Side-chain requirements of a nanobody designed against an Aeromonas antitoxin

The target is an Aeromonas protein containing an antitoxin Xre-like helix-turn-helix domain. The site considered here is made of helices and adjoining loops, and it mixes hydrophobic side chains with polar and charged ones.

The target sequence is: MAATASLPRQQPAVDPSKALPVVFRILDKWQCSTDEQLRLLGITSRSTLNKYKEASGGIRLSADLQERMSYLLNIHKSLRLLFSLDESIYGWVRKPNSHPFFAGRSAMEVMQGGRVADLYEVATRLHAWRGEMA

The starting binder, a 120-residue nanobody, is: EVQLVESGGGLVQPGGSLRLSCAASGFTIRNYIMAWFRQAPGKEREFVAESANRFAINYGASVVGRFTMSRDDSKNTVYLQMNSLRAEDTAVYYCAALPPKYVGGPFQYWGQGTLVTVSS

This is the structural model for those sequences.
């Protein structure tokens, strides 16, 4: 099985800002509004967000943003391992979920809480579901 | 030999409910992505639901909120509970399976289908 070009490679990063295009591609496929992107990334202004969208590397990123990006990448990786259809891989985050942690909320609703911990909670639960399957 | 056998289809009035079953043999569903698809006459096959396990489930937009997929690994069976049925739900419903090593590719195994007709 060949790795797809759209998946982030899990190798040591010399420059973590090089993951920005991949992260924004994921958020675009999740149909995130500007406000949703700001909350997911912990960014307070549209001008900063636009700067990061235009970057091709060479930008200093806060530790908070790097951690958020890591969880978003891990969430995407987990979804690609748990589902076979693009509709599921990119649509699941918006579907209401009856699992006790989500309690009727979608993963996107949880992640719009704005904290790094909100992303962590979604990422770790999806990761655990991979272990039950694999 | 891998087999998937759907059952539970039939004639139902609009607003009614049906429960479909898909019994699997020749493999253990626990490690498989299981799915439901449907095909109305003259139309392309449509995704209904897929499930990697009891937590990782997704639904097609046309059925979300009305249909519930579940799995019983001990009986090697998946189910589709269909509520609030509408005329546009009329179709042959197919169970499908995808082995873990082929995730990312097309579903490998398909049942023969069970007919659901929603009509007054």
């Amino acid at each position: 099985m060949a790795a797809t070009a759209s998946l982030p490679r899990q190798q040591p990063a010399v420059d973590p800002s090089k993951a920005l295009p991949v992260v924004f591609r994921i958020l675009d496929k999740w149909q995130c509004s500007t406000d949703e992107q700001l909350r997911l990334l912990g960014i307070t202004s549209r001008s900063t967000l636009n700067k990061y969208k235009e970057a091709s590397g060479g930008i200093r990123l806060s530790a908070d943003l790097q951690e958020r990006m890591s969880y978003l990448l891990n969430i995407h990786k987990s979804l690609r391992l748990l589902f076979s259809l693009d509709e599921s891989i990119y649509g699941w985050v918006r579907k209401p979920n009856s699992h006790p942690f989500f309690a009727g909320r979608s993963a996107m609703e949880v992640m719009q809480g704005g904290r790094v911990a909100d992303l962590y909670e979604v990422a770790t639960r999806l990761h655990a579901w991979r272990g039950e399957m694999a | 030999e891998v087999q998937l056998v759907e059952s539970g289809g039939g004639l139902v009035q609009p607003g009614g409910s049906l429960r479909l079953s898909c019994a699997a043999s020749g493999f253990t569903i626990r490690n498989y992505i299981m799915a439901w698809f449907r095909q109305a006459p003259g139309k392309e096959r449509e995704f209904v639901a897929e499930s990697a396990n009891r937590f990782a489930i997704n639904y097609g937009a046309s059925v979300v909120g009305r249909f519930t997929m579940s799995r019983d690994d001990s009986k090697n069976t998946v189910y589709l509970q269909m509520n609030s049925l509408r005329a546009e739900d009329t179709a042959v419903y197919y169970c499908a399976a995808l082995p873990p090593k082929y995730v990312g590719g097309p579903f490998q195994y398909w049942g023969q289908g069970t007919l659901v007709t929603v009509s007054s």

Residues are numbered sequentially along each chain, not by an antibody scheme. Every structure and effect reported here comes from computational prediction rather than measurement. Each design is compared with its parent, the best design at that point.

The first design, N31Y in CDR1, is set against the starting nanobody, and its predicted binding is indistinguishable. Asn31 only grazes target Met133, whereas the tyrosine ring rests against it, but the closer contact brings no evident benefit.

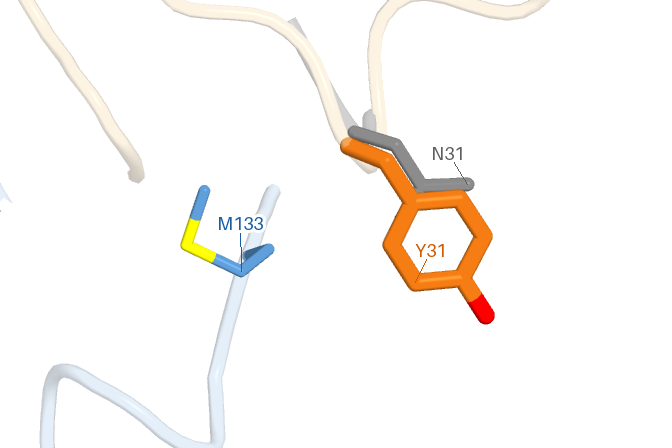
N31Y beside target Met133, with the old side chain in gray, the new one in orange and the target in blue. Each close-up shows one of several predicted models, with close polar atoms joined by dashes; a bond that most other predictions lack is treated as absent in the text.

It would seem that N58Y, in CDR2, leaves predicted affinity far lower. Asn58 lies against target Phe83 and Ser88 and hydrogen-bonds to Ser88 and Lys95. The variant cannot be placed reliably on the target, so the loss of these bonds is only a possible cause.

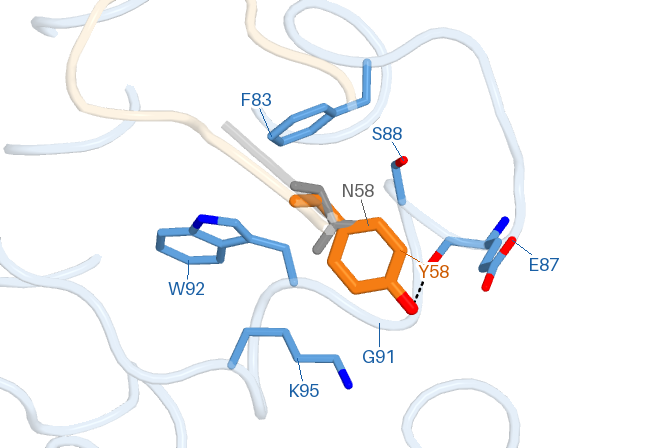
N58Y with target Phe83, Ser88, Trp92 and Lys95 among the residues drawn.

As modelled, N31M is a non-event for binding. Methionine trades the glancing contact with target Met133 for packing against Ala134, and binder Glu50 loses a hydrogen bond to target Ser84. Position 31 appears tolerant.

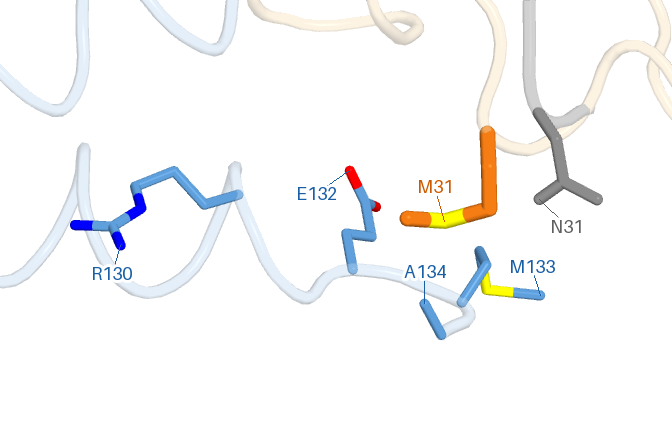
N31M with target Arg130, Glu132, Met133 and Ala134.

If P100R, in CDR3, is tested, it is expected to come out ahead of the parent. The binder's Pro100 has no stable contact, while arginine reaches target Met133, packing against it and hydrogen-bonding to its backbone. Further along the loop, Val103 and the backbones of Gly104 and Gly105 engage target Ser84, although binder Ile33 and Glu50 lose contacts. Both the longer reach and release from proline's rigidity may contribute. This design becomes the parent.

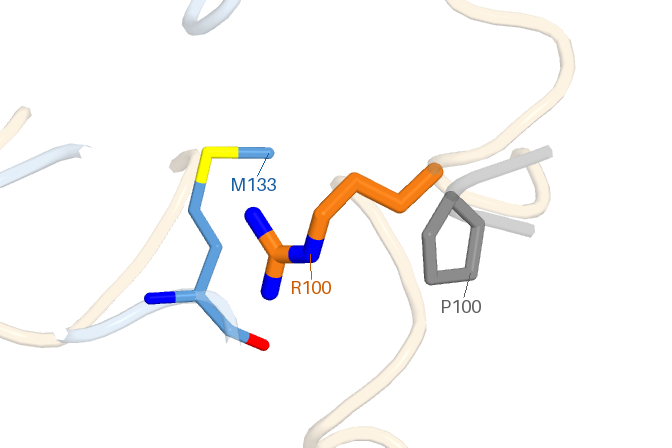
P100R with target Met133.

Relative to this parent, N58Y seems to disfavor complex formation in the prediction. The ring spreads over target Phe83, Glu87, Ser88, Gly91, Trp92 and Lys95, but asparagine's hydrogen bond to Ser88 is gone. So are the bonds from the binder's Tyr59 backbone to target Lys95 and from binder Arg100 to target Met133. The wider packing apparently does not repay these losses.

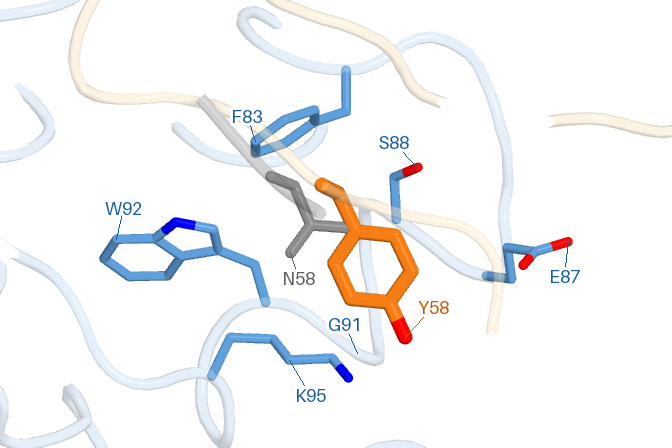
N58Y with target Phe83, Glu87, Ser88, Gly91, Trp92 and Lys95.

The F107M design is predicted to bind the target worse. In CDR3, Phe107 sits against target Leu85, while methionine merely brushes Ser84, and binder Gly104 loses its backbone bond to that serine. A flexible chain may support this part of the loop less well than a ring.

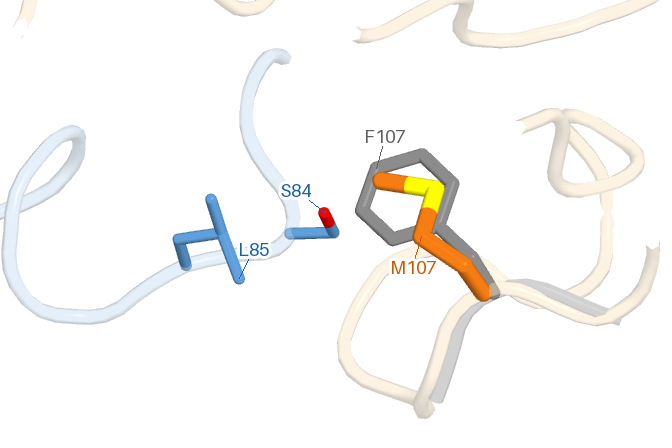
F107M with target Ser84 and Leu85.

When A56M, in CDR2, is set against the parent, its computed binding is inferior. Alanine already touches target Leu82, Phe83 and Trp129, and methionine extends to Trp92 and Leu126. Some contacts appear elsewhere, but binder Asn53 loses its bond to the backbone of target Trp129, and binder Phe55 and Asn58 lose packing. Filling this hydrophobic patch may displace the surrounding loop.

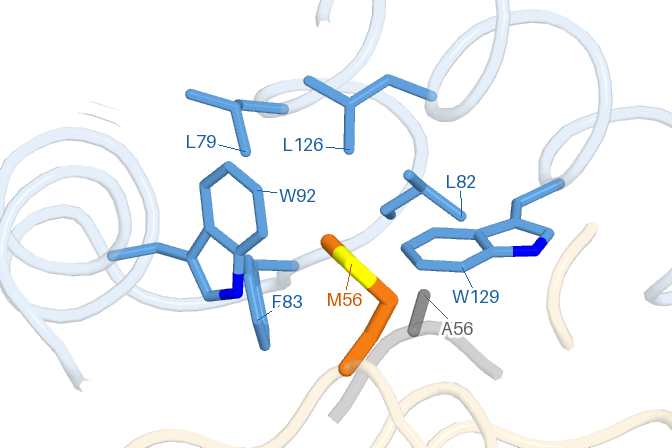
A56M with target Leu79, Leu82, Phe83, Trp92, Leu126 and Trp129.

It would seem that F107L leaves modelled affinity lower. Leucine gives up target Leu85 and finds no lasting partner. Binder Ile33 and Tyr102 gain contacts, but Arg100, Val103 and Gly104 lose theirs or part of them. Taken with methionine, this suggests that hydrophobicity alone does not replace phenylalanine's size and shape.

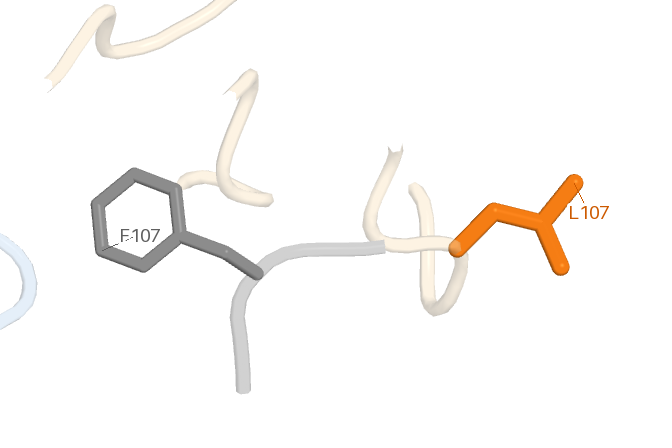
F107L, with the old binder laid onto the new pose.

On the computed evidence, G104L is a loss for binding. Glycine's backbone bond to target Ser84 gives way to faint leucine contacts with target Arg80 and Phe83. Binder Glu50 regains a bond to Ser84, but binder Gly105 and Arg100 lose hydrogen bonds. CDR3 may need glycine's conformational freedom to lie against the target.

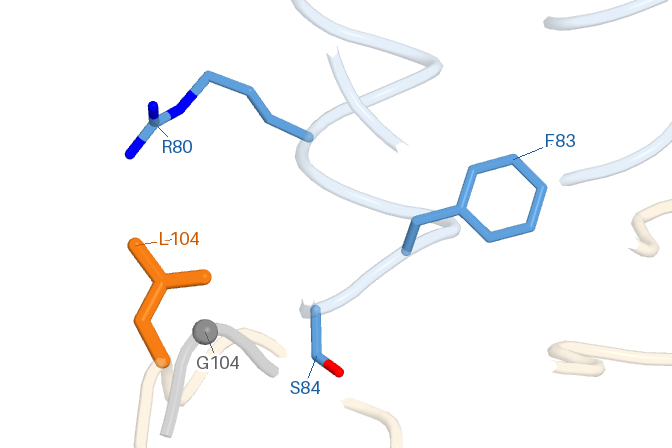
G104L with target Arg80, Phe83 and Ser84.

If R54G, in CDR2, is tested, it is expected to fall far behind the parent. Arg54 forms a salt bridge with target Glu132, and glycine offers nothing in its place; the bond from binder Gly104 to target Ser84 also disappears. The lost charge pair is a likely cause, perhaps compounded by a looser loop.

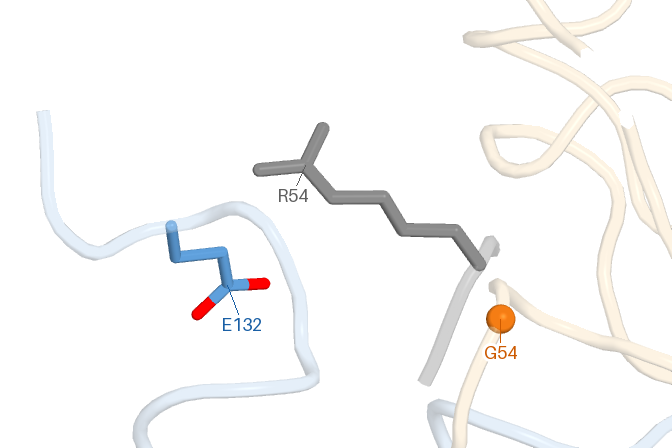
R54G with target Glu132.

Relative to the parent, Y59E in CDR2 is predicted to favor complex formation. Tyr59 holds target Lys95 through its backbone, whereas glutamate forms a salt bridge with it. The backbones of binder Phe55 and Ala61 gain bonds to target Asn97 and Glu87, respectively, although binder Asn53, Phe55 and Asn58 give up other contacts. Matching the lysine's charge plausibly drives the gain, and Y59E joins P100R in the parent.

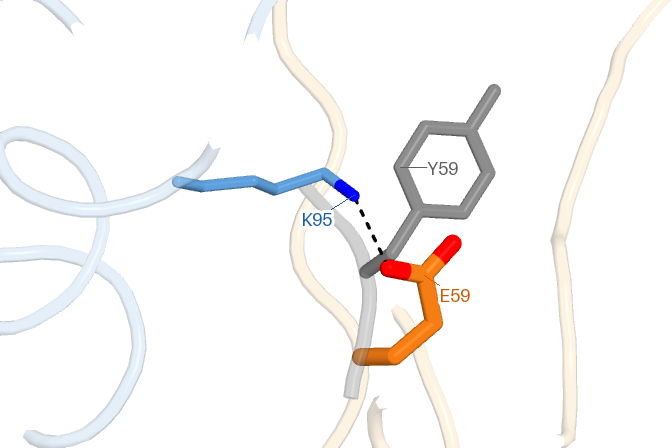
Y59E with target Lys95.

The I33R design probably binds worse, according to the prediction. In CDR1, Ile33 rests on target Phe83; arginine keeps that contact, adds Leu82 and Ser84, and hydrogen-bonds to Ser84 and the backbones of Leu81 and Leu82. These richer contacts do not explain the result, though burying a charge may be costly.

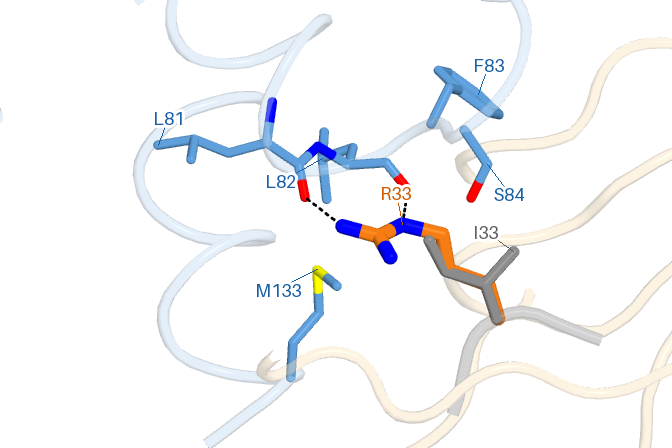
I33R with target Leu81, Leu82, Phe83, Ser84 and Met133.

Set against the parent, R100K is indistinguishable in predicted binding. Here Arg100 lies against target Arg130 and Met133 and bonds to the Arg130 backbone, while lysine keeps only the Met133 contact. A long, positively charged side chain appears sufficient without that bond. The parent keeps arginine.

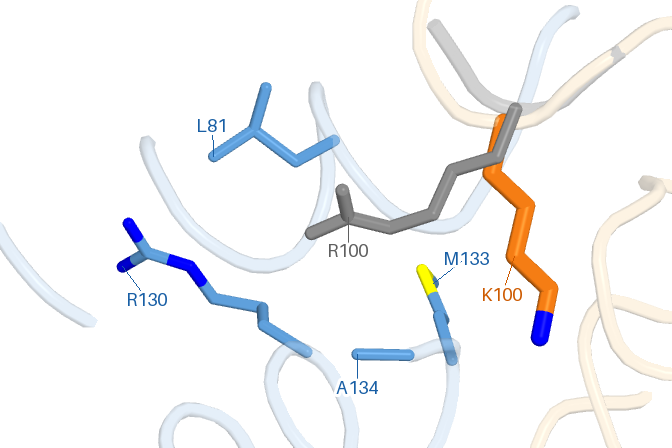
R100K with target Leu81, Arg130, Met133 and Ala134.

On the parent carrying P100R and Y59E, N58Y would seem to leave predicted affinity far higher. Asn58 by now touches only target Ser88, and tyrosine exchanges that hydrogen bond for packing across Glu87, Ser88, Gly91 and Trp92. The binder's Ile57 backbone gains a bond to target Lys95, and binder Arg100 one to the backbone of target Trp129, although some packing is lost elsewhere.

Only Y59E separates this parent from the one on which the same edit last lost ground. One reading is that Glu59 holds target Lys95 clear of the ring, which no longer presses against it, while the asparagine has less to lose. N58Y is carried forward.

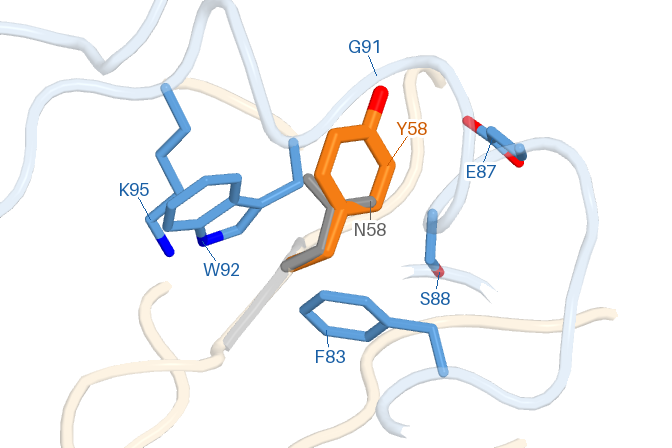
N58Y with target Glu87, Ser88, Gly91, Trp92 and Lys95 among the residues drawn.

As modelled, E50P in CDR2 is a large loss for binding. Glu50 lies against target Phe83, Ser84 and Ser88, and hydrogen-bonds to both serines and the backbones of Ser84 and Leu85. The variant has no trustworthy bound structure, but proline's side chain cannot make these bonds and may also distort the strand.

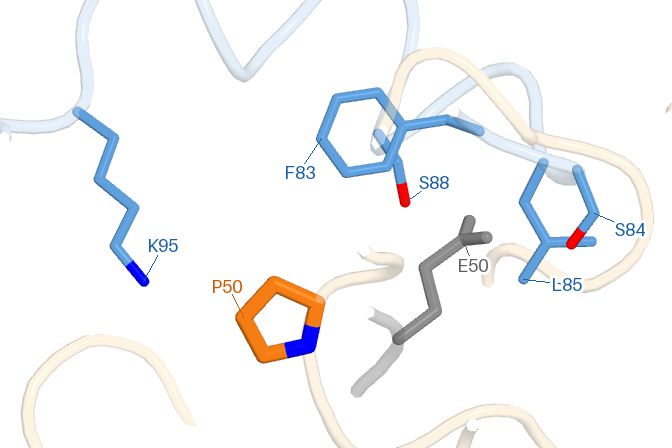
E50P laid onto the earlier design's pose, with target Phe83, Ser84, Leu85, Ser88 and Lys95.

The best design overall combines N58Y, Y59E and P100R. Its interface is modelled with confidence, and it is predicted to bind far better than the starting nanobody.

Its sequence is: EVQLVESGGGLVQPGGSLRLSCAASGFTIRNYIMAWFRQAPGKEREFVAESANRFAIYEGASVVGRFTMSRDDSKNTVYLQMNSLRAEDTAVYYCAALPRKYVGGPFQYWGQGTLVTVSS

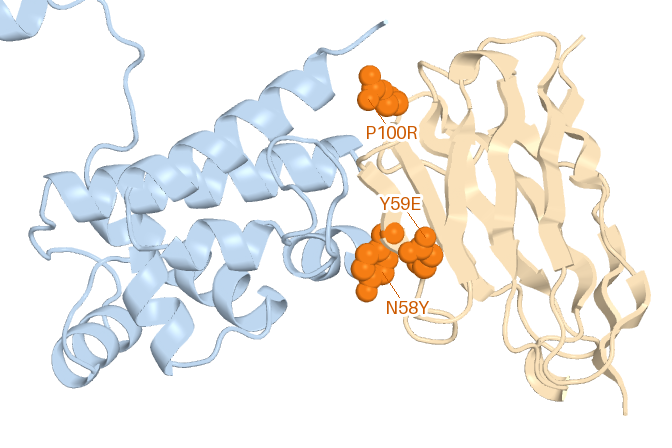
The final complex, with the target in pale blue, the binder in pale orange and the side chains changed by N58Y, Y59E and P100R as orange spheres.

Against this target, the predictions favor an interface carried mainly by CDR2. They favor glutamate at binder position 50 for the target's serines and backbone from Ser84 to Ser88, and glutamate at 59 opposite target Lys95. Tyrosine at 58, covering target Gly91 and Trp92, is favored only once Glu59 is present. Arginine is much preferred to glycine at 54, although its salt bridge is not seen in the final complex. In CDR3, the predictions favor arginine or lysine at 100, glycine at 104 and phenylalanine at 107, while position 31 in CDR1 accepts each side chain tried.

They disfavor proline at 50, added bulk at 56 or 104, arginine at 33 and aliphatic replacements for the ring at 107. Extra contacts alone are a poor guide: the favored side chains suit both the facing target surface and their neighbors in the binder.